User: The target is the molybdopterin synthase catalytic subunit from Micrococcales.

Target sequence: MSEKSSPVPELVEGPEILSHIADTPIDAAPLEDFVLTPANGALVTFRGIVRNHDHGEAVSALEYQAHPEAERFLAEACATVAAETGLRIAAVHRTGPLAIGDTALVAAAAAPHRAEAFAACERLVEIVKQTVPIWKRQHLATGTTEWVGL

Starting nanobody, numbered sequentially: QVKLEESGGGLVQAGGSLRLSCAASERASRIQLMAWFRQAPGAEREFVAVIWWKHGITYYADSVKGRFTISRDNAKVTVYLQMNNLKREDTAVYFCAVKRGGDNSPGERAMDYWGQGTQVTVSS

Co-folded model of the target and the binder:
């Protein structure tokens, strides 16, 4: 009892979700552990990975920026999918400077069968892309800076 | 084709205020975000402020944060920019822009339609 974490986390009541905006590398294992239950036979994990090109131009550096309320919107995206599917849903998005090959987003869903798991994870990534105010600032090889969405 | 009609620009003394308006010929339900950009003579157009339409959250360039406020009237499909404590550096043509879909980027390249611009001149 004394080892309960403080009530510091703003827990979302309702469907079971795990969501976070991280400023450090993302570890997918805790998300995968969270979504799995003994009833689930399929796990789907999506990793959004930083590429070396955007709009046909070479990228020398990039940073993910988030609106101050982005964590609340990410939680809401997870909750939407959890409510639609009845599944446990998890997502973590990274912010700050990232290098090519770094993971910017991990989204995970598990379900009794693979079709449900794929559908939930796809739905989650689409909602995150469209509703969560997180974007990239890219430093092009030419020295200019440009804003790009997820 | 979405049309954007800016108004409210003009000449104002430093320290003064102006309120810009931009009415869109689009259904509110089709708007993802609206934004203000500005372009000073000889400079590149720069981001000023954005409002994500559905949720009403806002974001500002550092140079205007605390002085400018973006807001919307959903029924009139109109975005506003209240500009307080104006400085000579705020002199520019101010452009309204709208994005109807896609990702949540407020960047210049992400905008689908642009207004013609309204001149703001801040005198000392």
């Amino acid at each position: 009892m004394s080892e309960k974490s403080s009530p510091v986390p703003e827990l979302v009541e309702g469907p079971e979700i795990l969501s976070h905006i991280a400023d450090t590398p993302i570890d997918a294992a805790p998300l995968e552990d969270f979504v799995l239950t003994p009833a689930n036979g399929a796990l789907v994990t999506f990793r959004g990975i930083v590429r070396n090109h955007d709009h046909g131009e070479a990228v020398s550096a990039l940073e993910y920026q988030a609106h101050p309320e982005a964590e609340r919107f990410l939680a809401e995206a997870c909750a939407t999918v959890a409510a639609e599917t009845g599944l446990r849903i998890a997502a973590v998005h990274r912010t700050g400077p990232l290098a090519i090959g770094d993971t910017a987003l991990v989204a995970a869903a598990a379900a009794p069968h693979r079709a449900e798991a794929f559908a939930a994870c796809e739905r989650l990534v689409e909602i995150v892309k469209q509703t969560v105010p997180i974007w990239k600032r890219q430093h092009l090889a030419t020295g200019t800076t440009e804003w790009v969405g997820l | 084709q979405v049309k954007l009609e800016e108004s409210g620009g003009g000449l104002v003394q430093a320290g003064g205020s102006l309120r810009l308006s931009c009415a869109a010929s689009e259904r509110a339900s089709r708007i993802q975000l609206m934004a203000w950009f500005r372009q000073a003579p000889g400079a590149e157009r720069e981001f000023v402020a954005v409002i994500w339409w559905k949720h009403g959250i806002t974001y500002y360039a550092d140079s205007v944060k605390g002085r400018f406020t973006i807001s919307r009237d959903n029924a009139k499909v109109t975005v506003y920019l209240q500009m307080n404590n104006l400085k000579r550096e705020d002199t520019a043509v101010y452009f309204c822009a709208v994005k109807r879909g896609g990702d949540n980027s407020p960047g210049e390249r992400a905008m689908d339609y642009w207004g013609q611009g309204t001149q703001v001149t801040v005198s000392s």

Expert: All structures and binding outcomes here are computed predictions, not measurements.

User: What do the binder edits Asn104Ile and Ser105Lys do in the first round?

Expert: They are predicted to be harmless, with no gain, so the start remains the running best. In CDR3, Asn104 hydrogen-bonds to the backbone of target Gln130 and Val132, which an isoleucine side chain cannot do. The binder docks differently, with Ile104 making no lasting contact and Lys105 grazing target Lys129.

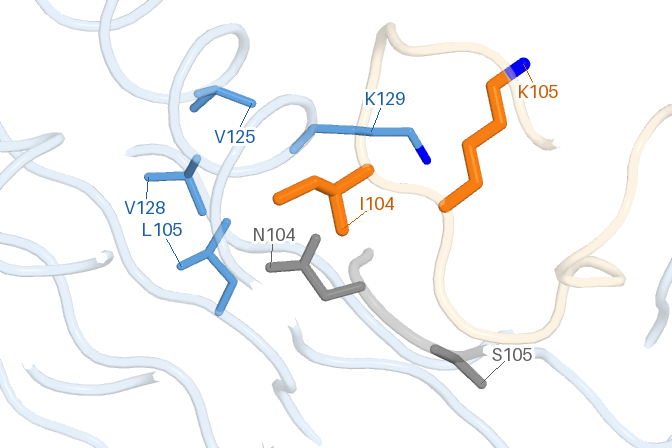
Asn104Ile and Ser105Lys near target Val128 and Lys129, with the old binder overlaid on the new pose (old side chains gray, new orange, target residues blue). These views use one predicted model apiece and draw its polar contacts as dashes; the discussion ignores those that don't recur across predictions.

User: What about His55Met and Asp103Gln?

Expert: Predicted binding is about the same. Met55 in CDR2 rests against target Phe73, as the histidine does. Gln103 in CDR3 adds a hydrogen bond to the backbone of target Gly149, but binder Asn104 loses its bond to target Gln130, perhaps offsetting it.

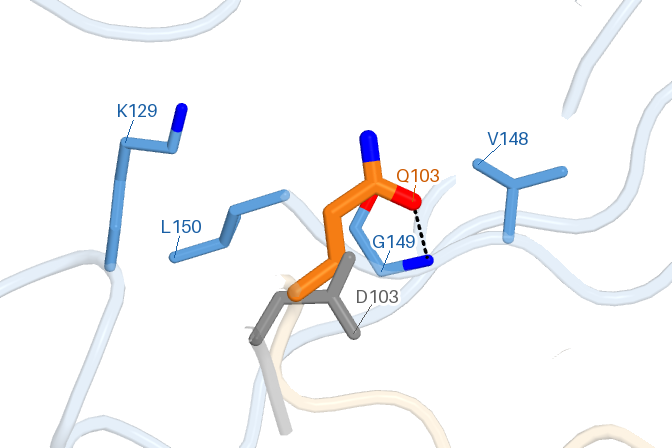
Asp103Gln near target Val148, Gly149 and Leu150.

User: And Tyr59Lys with Arg109Lys?

Expert: This pair is predicted to be very harmful, leaving no reliable pose. Tyr59 in CDR2 lies against target His67, Trp135 and Trp147, and a flexible, charged lysine probably suits those rings poorly. Lys109 in CDR3 retains the charge behind Arg109's salt bridge to target Glu146, making it the less likely cause.

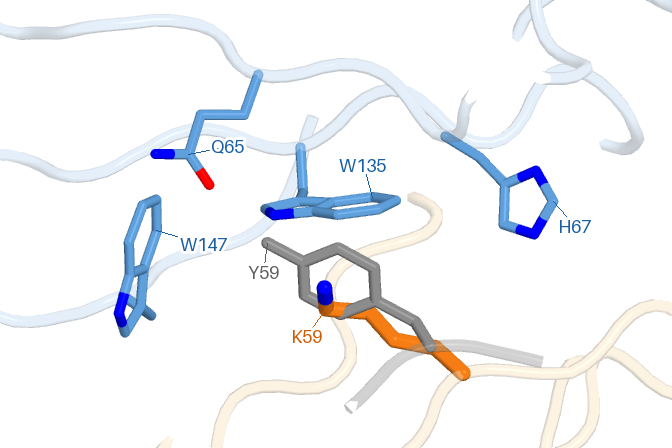
Tyr59Lys near target His67, Trp135 and Trp147.

User: How do Ile57Leu, Gly102Val and Ser105Gly fare?

Expert: Predicted binding holds level. Leu57 in CDR2 keeps isoleucine's contacts with target His67, Phe73 and Pro133 and adds Glu69, while binder positions 102 and 105 give up only faint contacts. As the pose shifts, Arg109 gains a salt bridge to target Glu57, but binder Asp103 and Asn104 lose contacts.

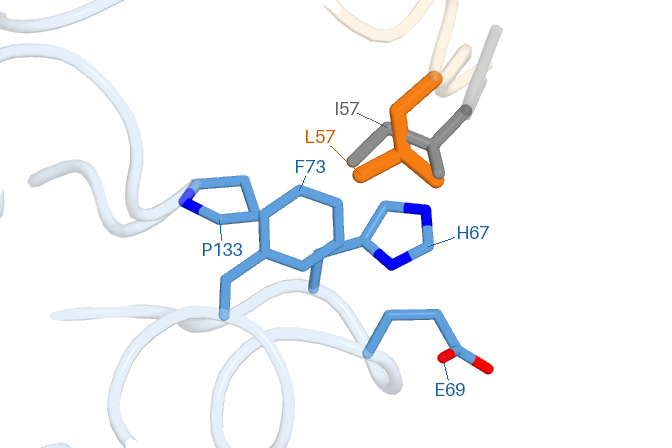
Ile57Leu near target His67, Glu69, Phe73 and Pro133.

User: What happens with Tyr59Phe, Gly107Thr and Arg109Lys?

Expert: The set is predicted to be harmless, though no improvement. In a shifted pose, Phe59 still meets target His67 and Trp135 and trades Trp147 for Leu150, suggesting that the tyrosine hydroxyl is dispensable. Thr107 in CDR3 reaches target Gly149, and Lys109 preserves the salt bridge to target Glu146.

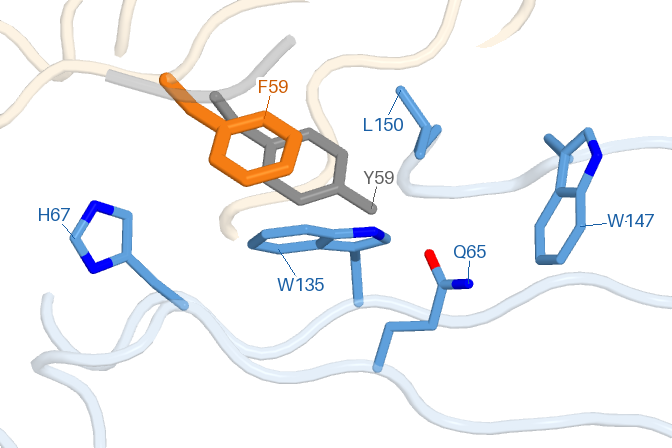
Tyr59Phe near target His67, Trp135, Trp147 and Leu150.

User: What about Ile57Val and Ser105Tyr?

Expert: Predicted binding is much weaker, and the binder cannot be placed with confidence. Valine shortens a side chain that touches target His67, Phe73 and Pro133. Tyrosine adds a large ring where Ser105 just skims target Trp135 and Trp147 through Gly149. Either lost packing or crowding could be responsible.

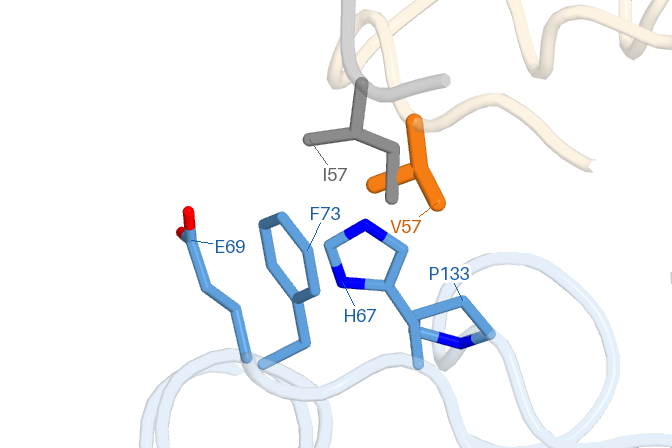
Ile57Val near target His67, Phe73 and Pro133.

User: And Tyr59Phe with Arg109Lys, leaving Gly107 alone?

Expert: These are predicted to be harmless, and the start stays the running best. Of tyrosine's partners, Phe59 keeps target Trp135, while Lys109 still pairs with target Glu146. This design differs from round three's only at position 59, which pins that loss on Lys59 and suggests that the ring matters.

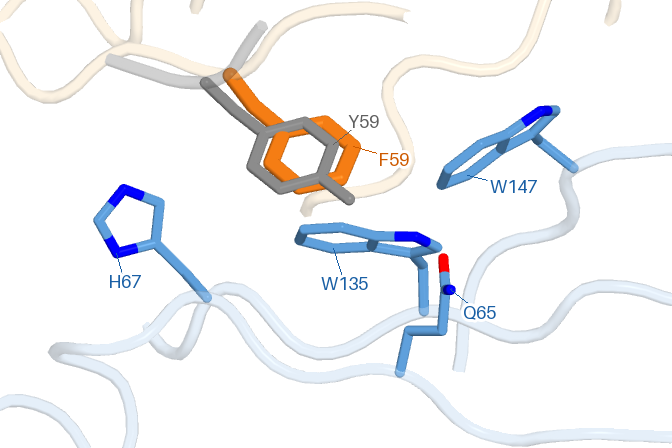
Tyr59Phe near target Gln65, His67, Trp135 and Trp147.

User: What do Gly102Leu and Asn104Phe do?

Expert: They leave predicted binding essentially unchanged. Leu102 settles against target Gln130, and Phe104 covers target Gln130 through Pro133 without asparagine's hydrogen bonds. Gln32 in CDR1 also loses its bond to target Gln130. New links from Ser105 to the backbone of target Trp147 and from Arg109 to target Glu57 may compensate.

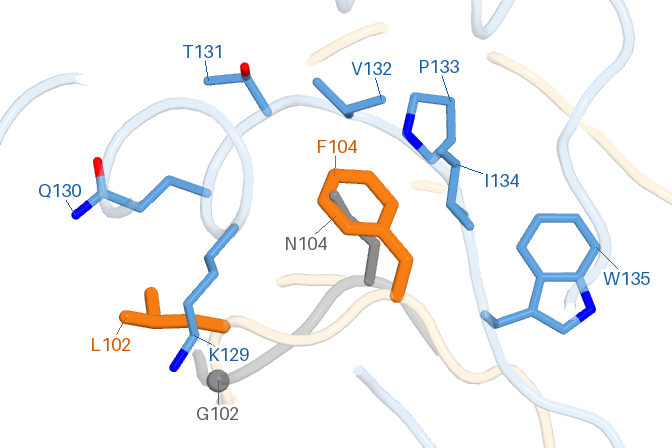
Asn104Phe and Gly102Leu near target Lys129 through Trp135.

User: How about Ile57Val, Asp103Asn and Ser105Phe?

Expert: Together they are predicted to be harmful. No dependable pose shows what becomes of Ile57's packing around target Phe73 or Asp103's contact with target Gly149. As in round six, a shorter residue 57 comes with an aromatic residue 105, so their effects cannot be separated.

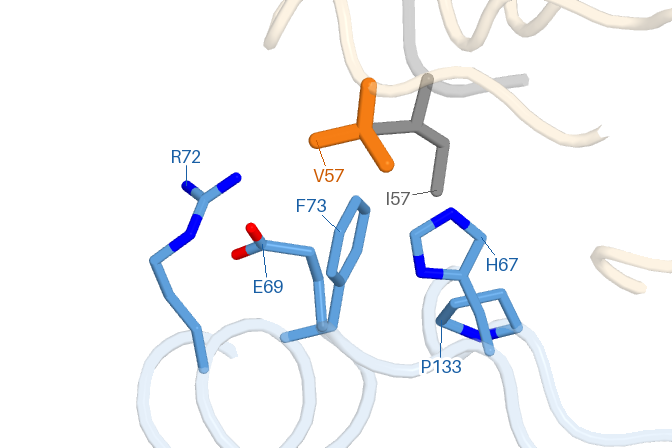
Ile57Val near target His67, Arg72, Phe73 and Pro133.

User: What comes of Trp52Lys, Tyr59Val and Ser105Gly?

Expert: Predicted binding is far weaker, with the pose unresolved. Trp52 in CDR2 lies against target His67, Pro133 and Trp135, a patch it partly shares with binder Tyr59. Removing both rings probably strips away central packing, whereas Gly105 is tolerated in round four.

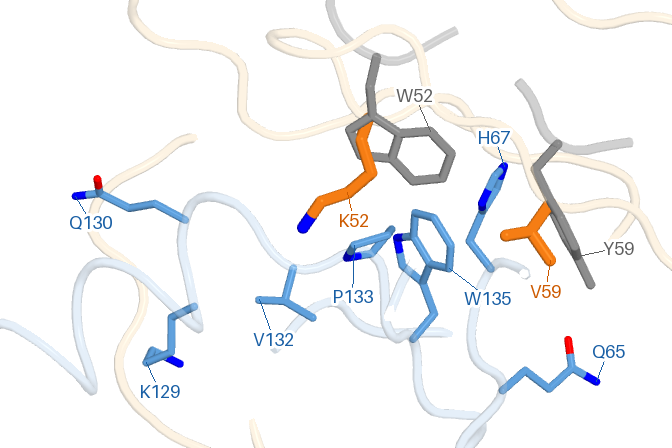
Trp52Lys and Tyr59Val near target His67, Pro133 and Trp135.

User: And Tyr59Ser with Arg109Val?

Expert: This round is predicted to be harmful and gives no trustworthy pose. Serine is probably too small to cover the target rings that Tyr59 touches, and valine cannot form Arg109's salt bridge to target Glu146. Either loss may contribute.

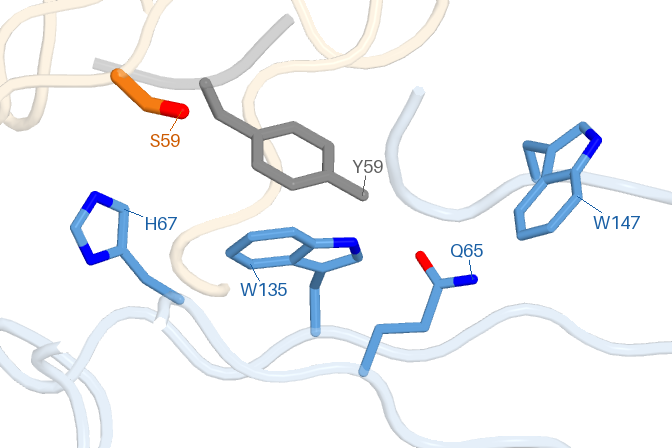
Tyr59Ser near target His67, Trp135 and Trp147.

User: What about Ser105Asn and Pro106Phe?

Expert: The pair is predicted to be helpful, and both edits enter the running best. Where serine makes only glancing contacts, Asn105 hydrogen-bonds to the backbone of target Lys136, in a strand, and touches target Val148 and Gly149. Phe106 keeps proline's partners, target Trp135 and Trp147, but offers them an aromatic face. Binder Asn104 also gains a bond to the backbone of target Lys129 while leaving Thr131. Either edit could account for the gain.

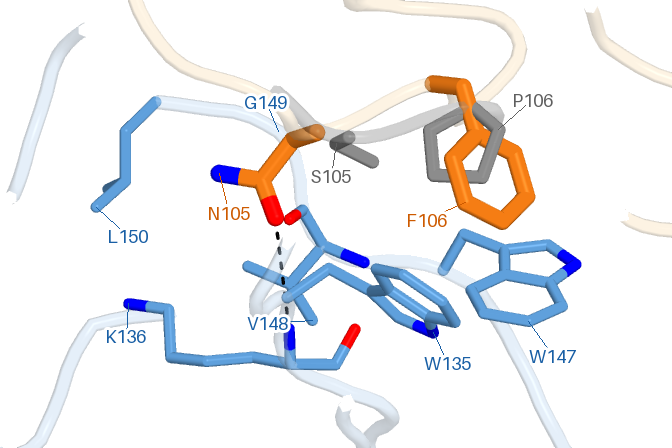
Ser105Asn and Pro106Phe near target Trp135, Lys136 and Trp147 through Leu150.

User: On that design, what do Thr58Ile and Asn105Tyr do?

Expert: They are predicted to be very harmful, with no credible pose, and neither is kept. Thr58 in CDR2 bonds to target His67 through its own backbone, which isoleucine could in principle still do. Tyr105 removes the amide at target Lys136 and again puts a ring at this position, making it the likelier cause.

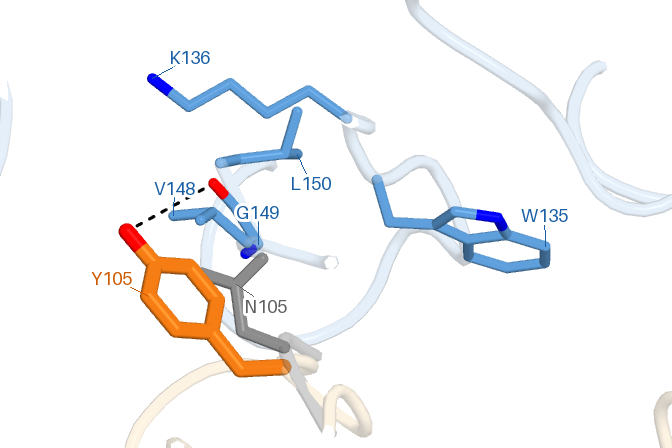
Asn105Tyr near target Trp135, Lys136, Val148 and Gly149.

User: How do Lys54Ile, Gly101Lys and Ala110Asp fare?

Expert: Predicted binding is much stronger, and all three join the running best. Lys54 in CDR2 has no stable partner, whereas Ile54 sits against target Thr131, whose methyl group may suit a nonpolar neighbor. In CDR3, Lys101 now brushes target Gln130, and residue 110 goes from grazing target Gly149 to grazing target His55.

The pose also shifts. The binder's own His55 gains a hydrogen bond to the backbone of target Thr131, and framework Phe47 meets target Leu150. Asn105 leans on target Lys136 in place of Val148 and Gly149, and Ile57 leaves target Pro133. Ile54 has the clearest new contact of the three edits, but its contribution is not isolated.

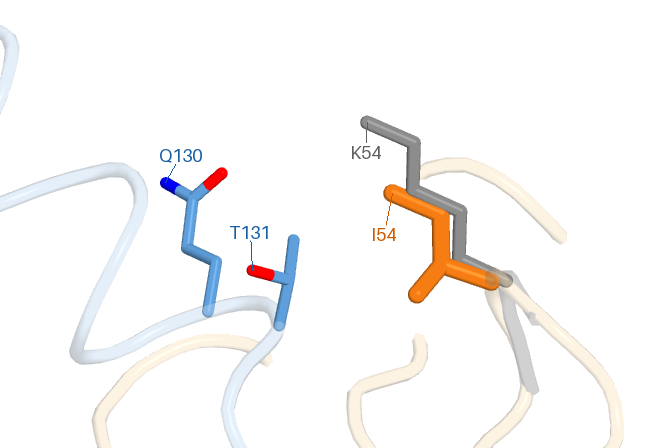
Lys54Ile near target Gln130 and Thr131, with the old binder overlaid on the new pose.

User: What happens with Gln32Asn and Asn105Ser?

Expert: Predicted binding is weaker, so the running best stands. Gln32 hydrogen-bonds to the backbone of target Gln130, a residue that the shorter asparagine hardly reaches. Ser105 keeps the bond to target Lys136 but loses the packing against it. Both losses plausibly reflect reduced reach.

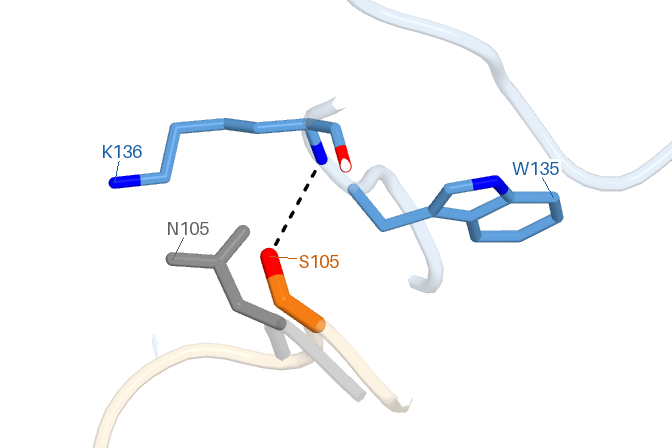
Asn105Ser near target Trp135 and Lys136.

User: And Ile54Ser with Tyr59Ala?

Expert: These edits are predicted to be very harmful and are not kept. Ser54 loses isoleucine's contact with target Thr131, and Ala59 gives up target His67 and Trp135, only skimming Leu150. New contacts from Phe106 to target Val148 and from Arg109 to target Glu146 apparently cannot replace the lost nonpolar surface.

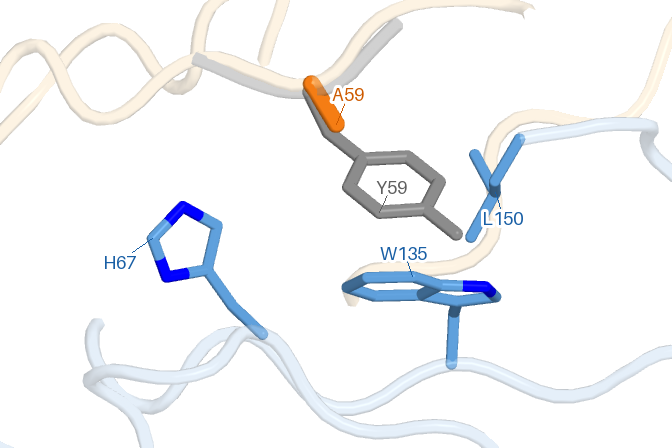
Tyr59Ala near target His67, Trp135 and Leu150.

User: Which design is best overall, and what does this target want from a binder?

Expert: The best carries Lys54Ile, Gly101Lys, Ser105Asn, Pro106Phe and Ala110Asp. Its predicted binding is much stronger than the start's, with moderate confidence in the modelled interface.

Final sequence: QVKLEESGGGLVQAGGSLRLSCAASERASRIQLMAWFRQAPGAEREFVAVIWWIHGITYYADSVKGRFTISRDNAKVTVYLQMNNLKREDTAVYFCAVKRKGDNNFGERDMDYWGQGTQVTVSS

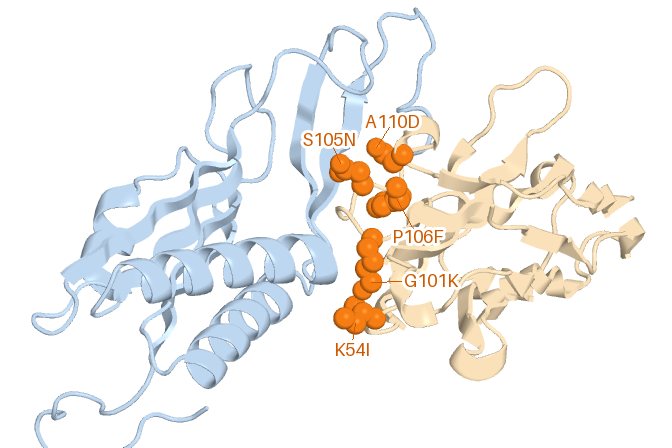
The whole final complex, with the target pale blue, the binder pale orange and side chains that differ from the start as orange spheres.

The predictions favor aromatic and nonpolar cover over target His67, Phe73, Pro133 and Trp135. Binder Trp52, Tyr59 and Phe106 gather around that tryptophan, and phenylalanine also serves at 59. Binder His55 and Ile57 meet target Phe73, with methionine and leucine respectively tolerated. Ile54 extends the packing to target Thr131, and Phe47 to target Leu150.

They also favor polar side chains that reach the target's backbone: binder Gln32 to Gln130, His55 to Thr131, Asn105 to Lys136, and Asn104 to Lys129 and Val132, although Asn104 appears replaceable in the starting design. Binder Thr58 adds a bond from its backbone to target His67, and a positive residue at binder 109 pairs with target Glu57 or Glu146.

The predictions disfavor lysine or small residues at binder 59. Less certainly, since these edits always come with others, they disfavor losing the ring at 52 or the charge at 109, shortening 32, 54 or 57, and placing an aromatic ring at 105.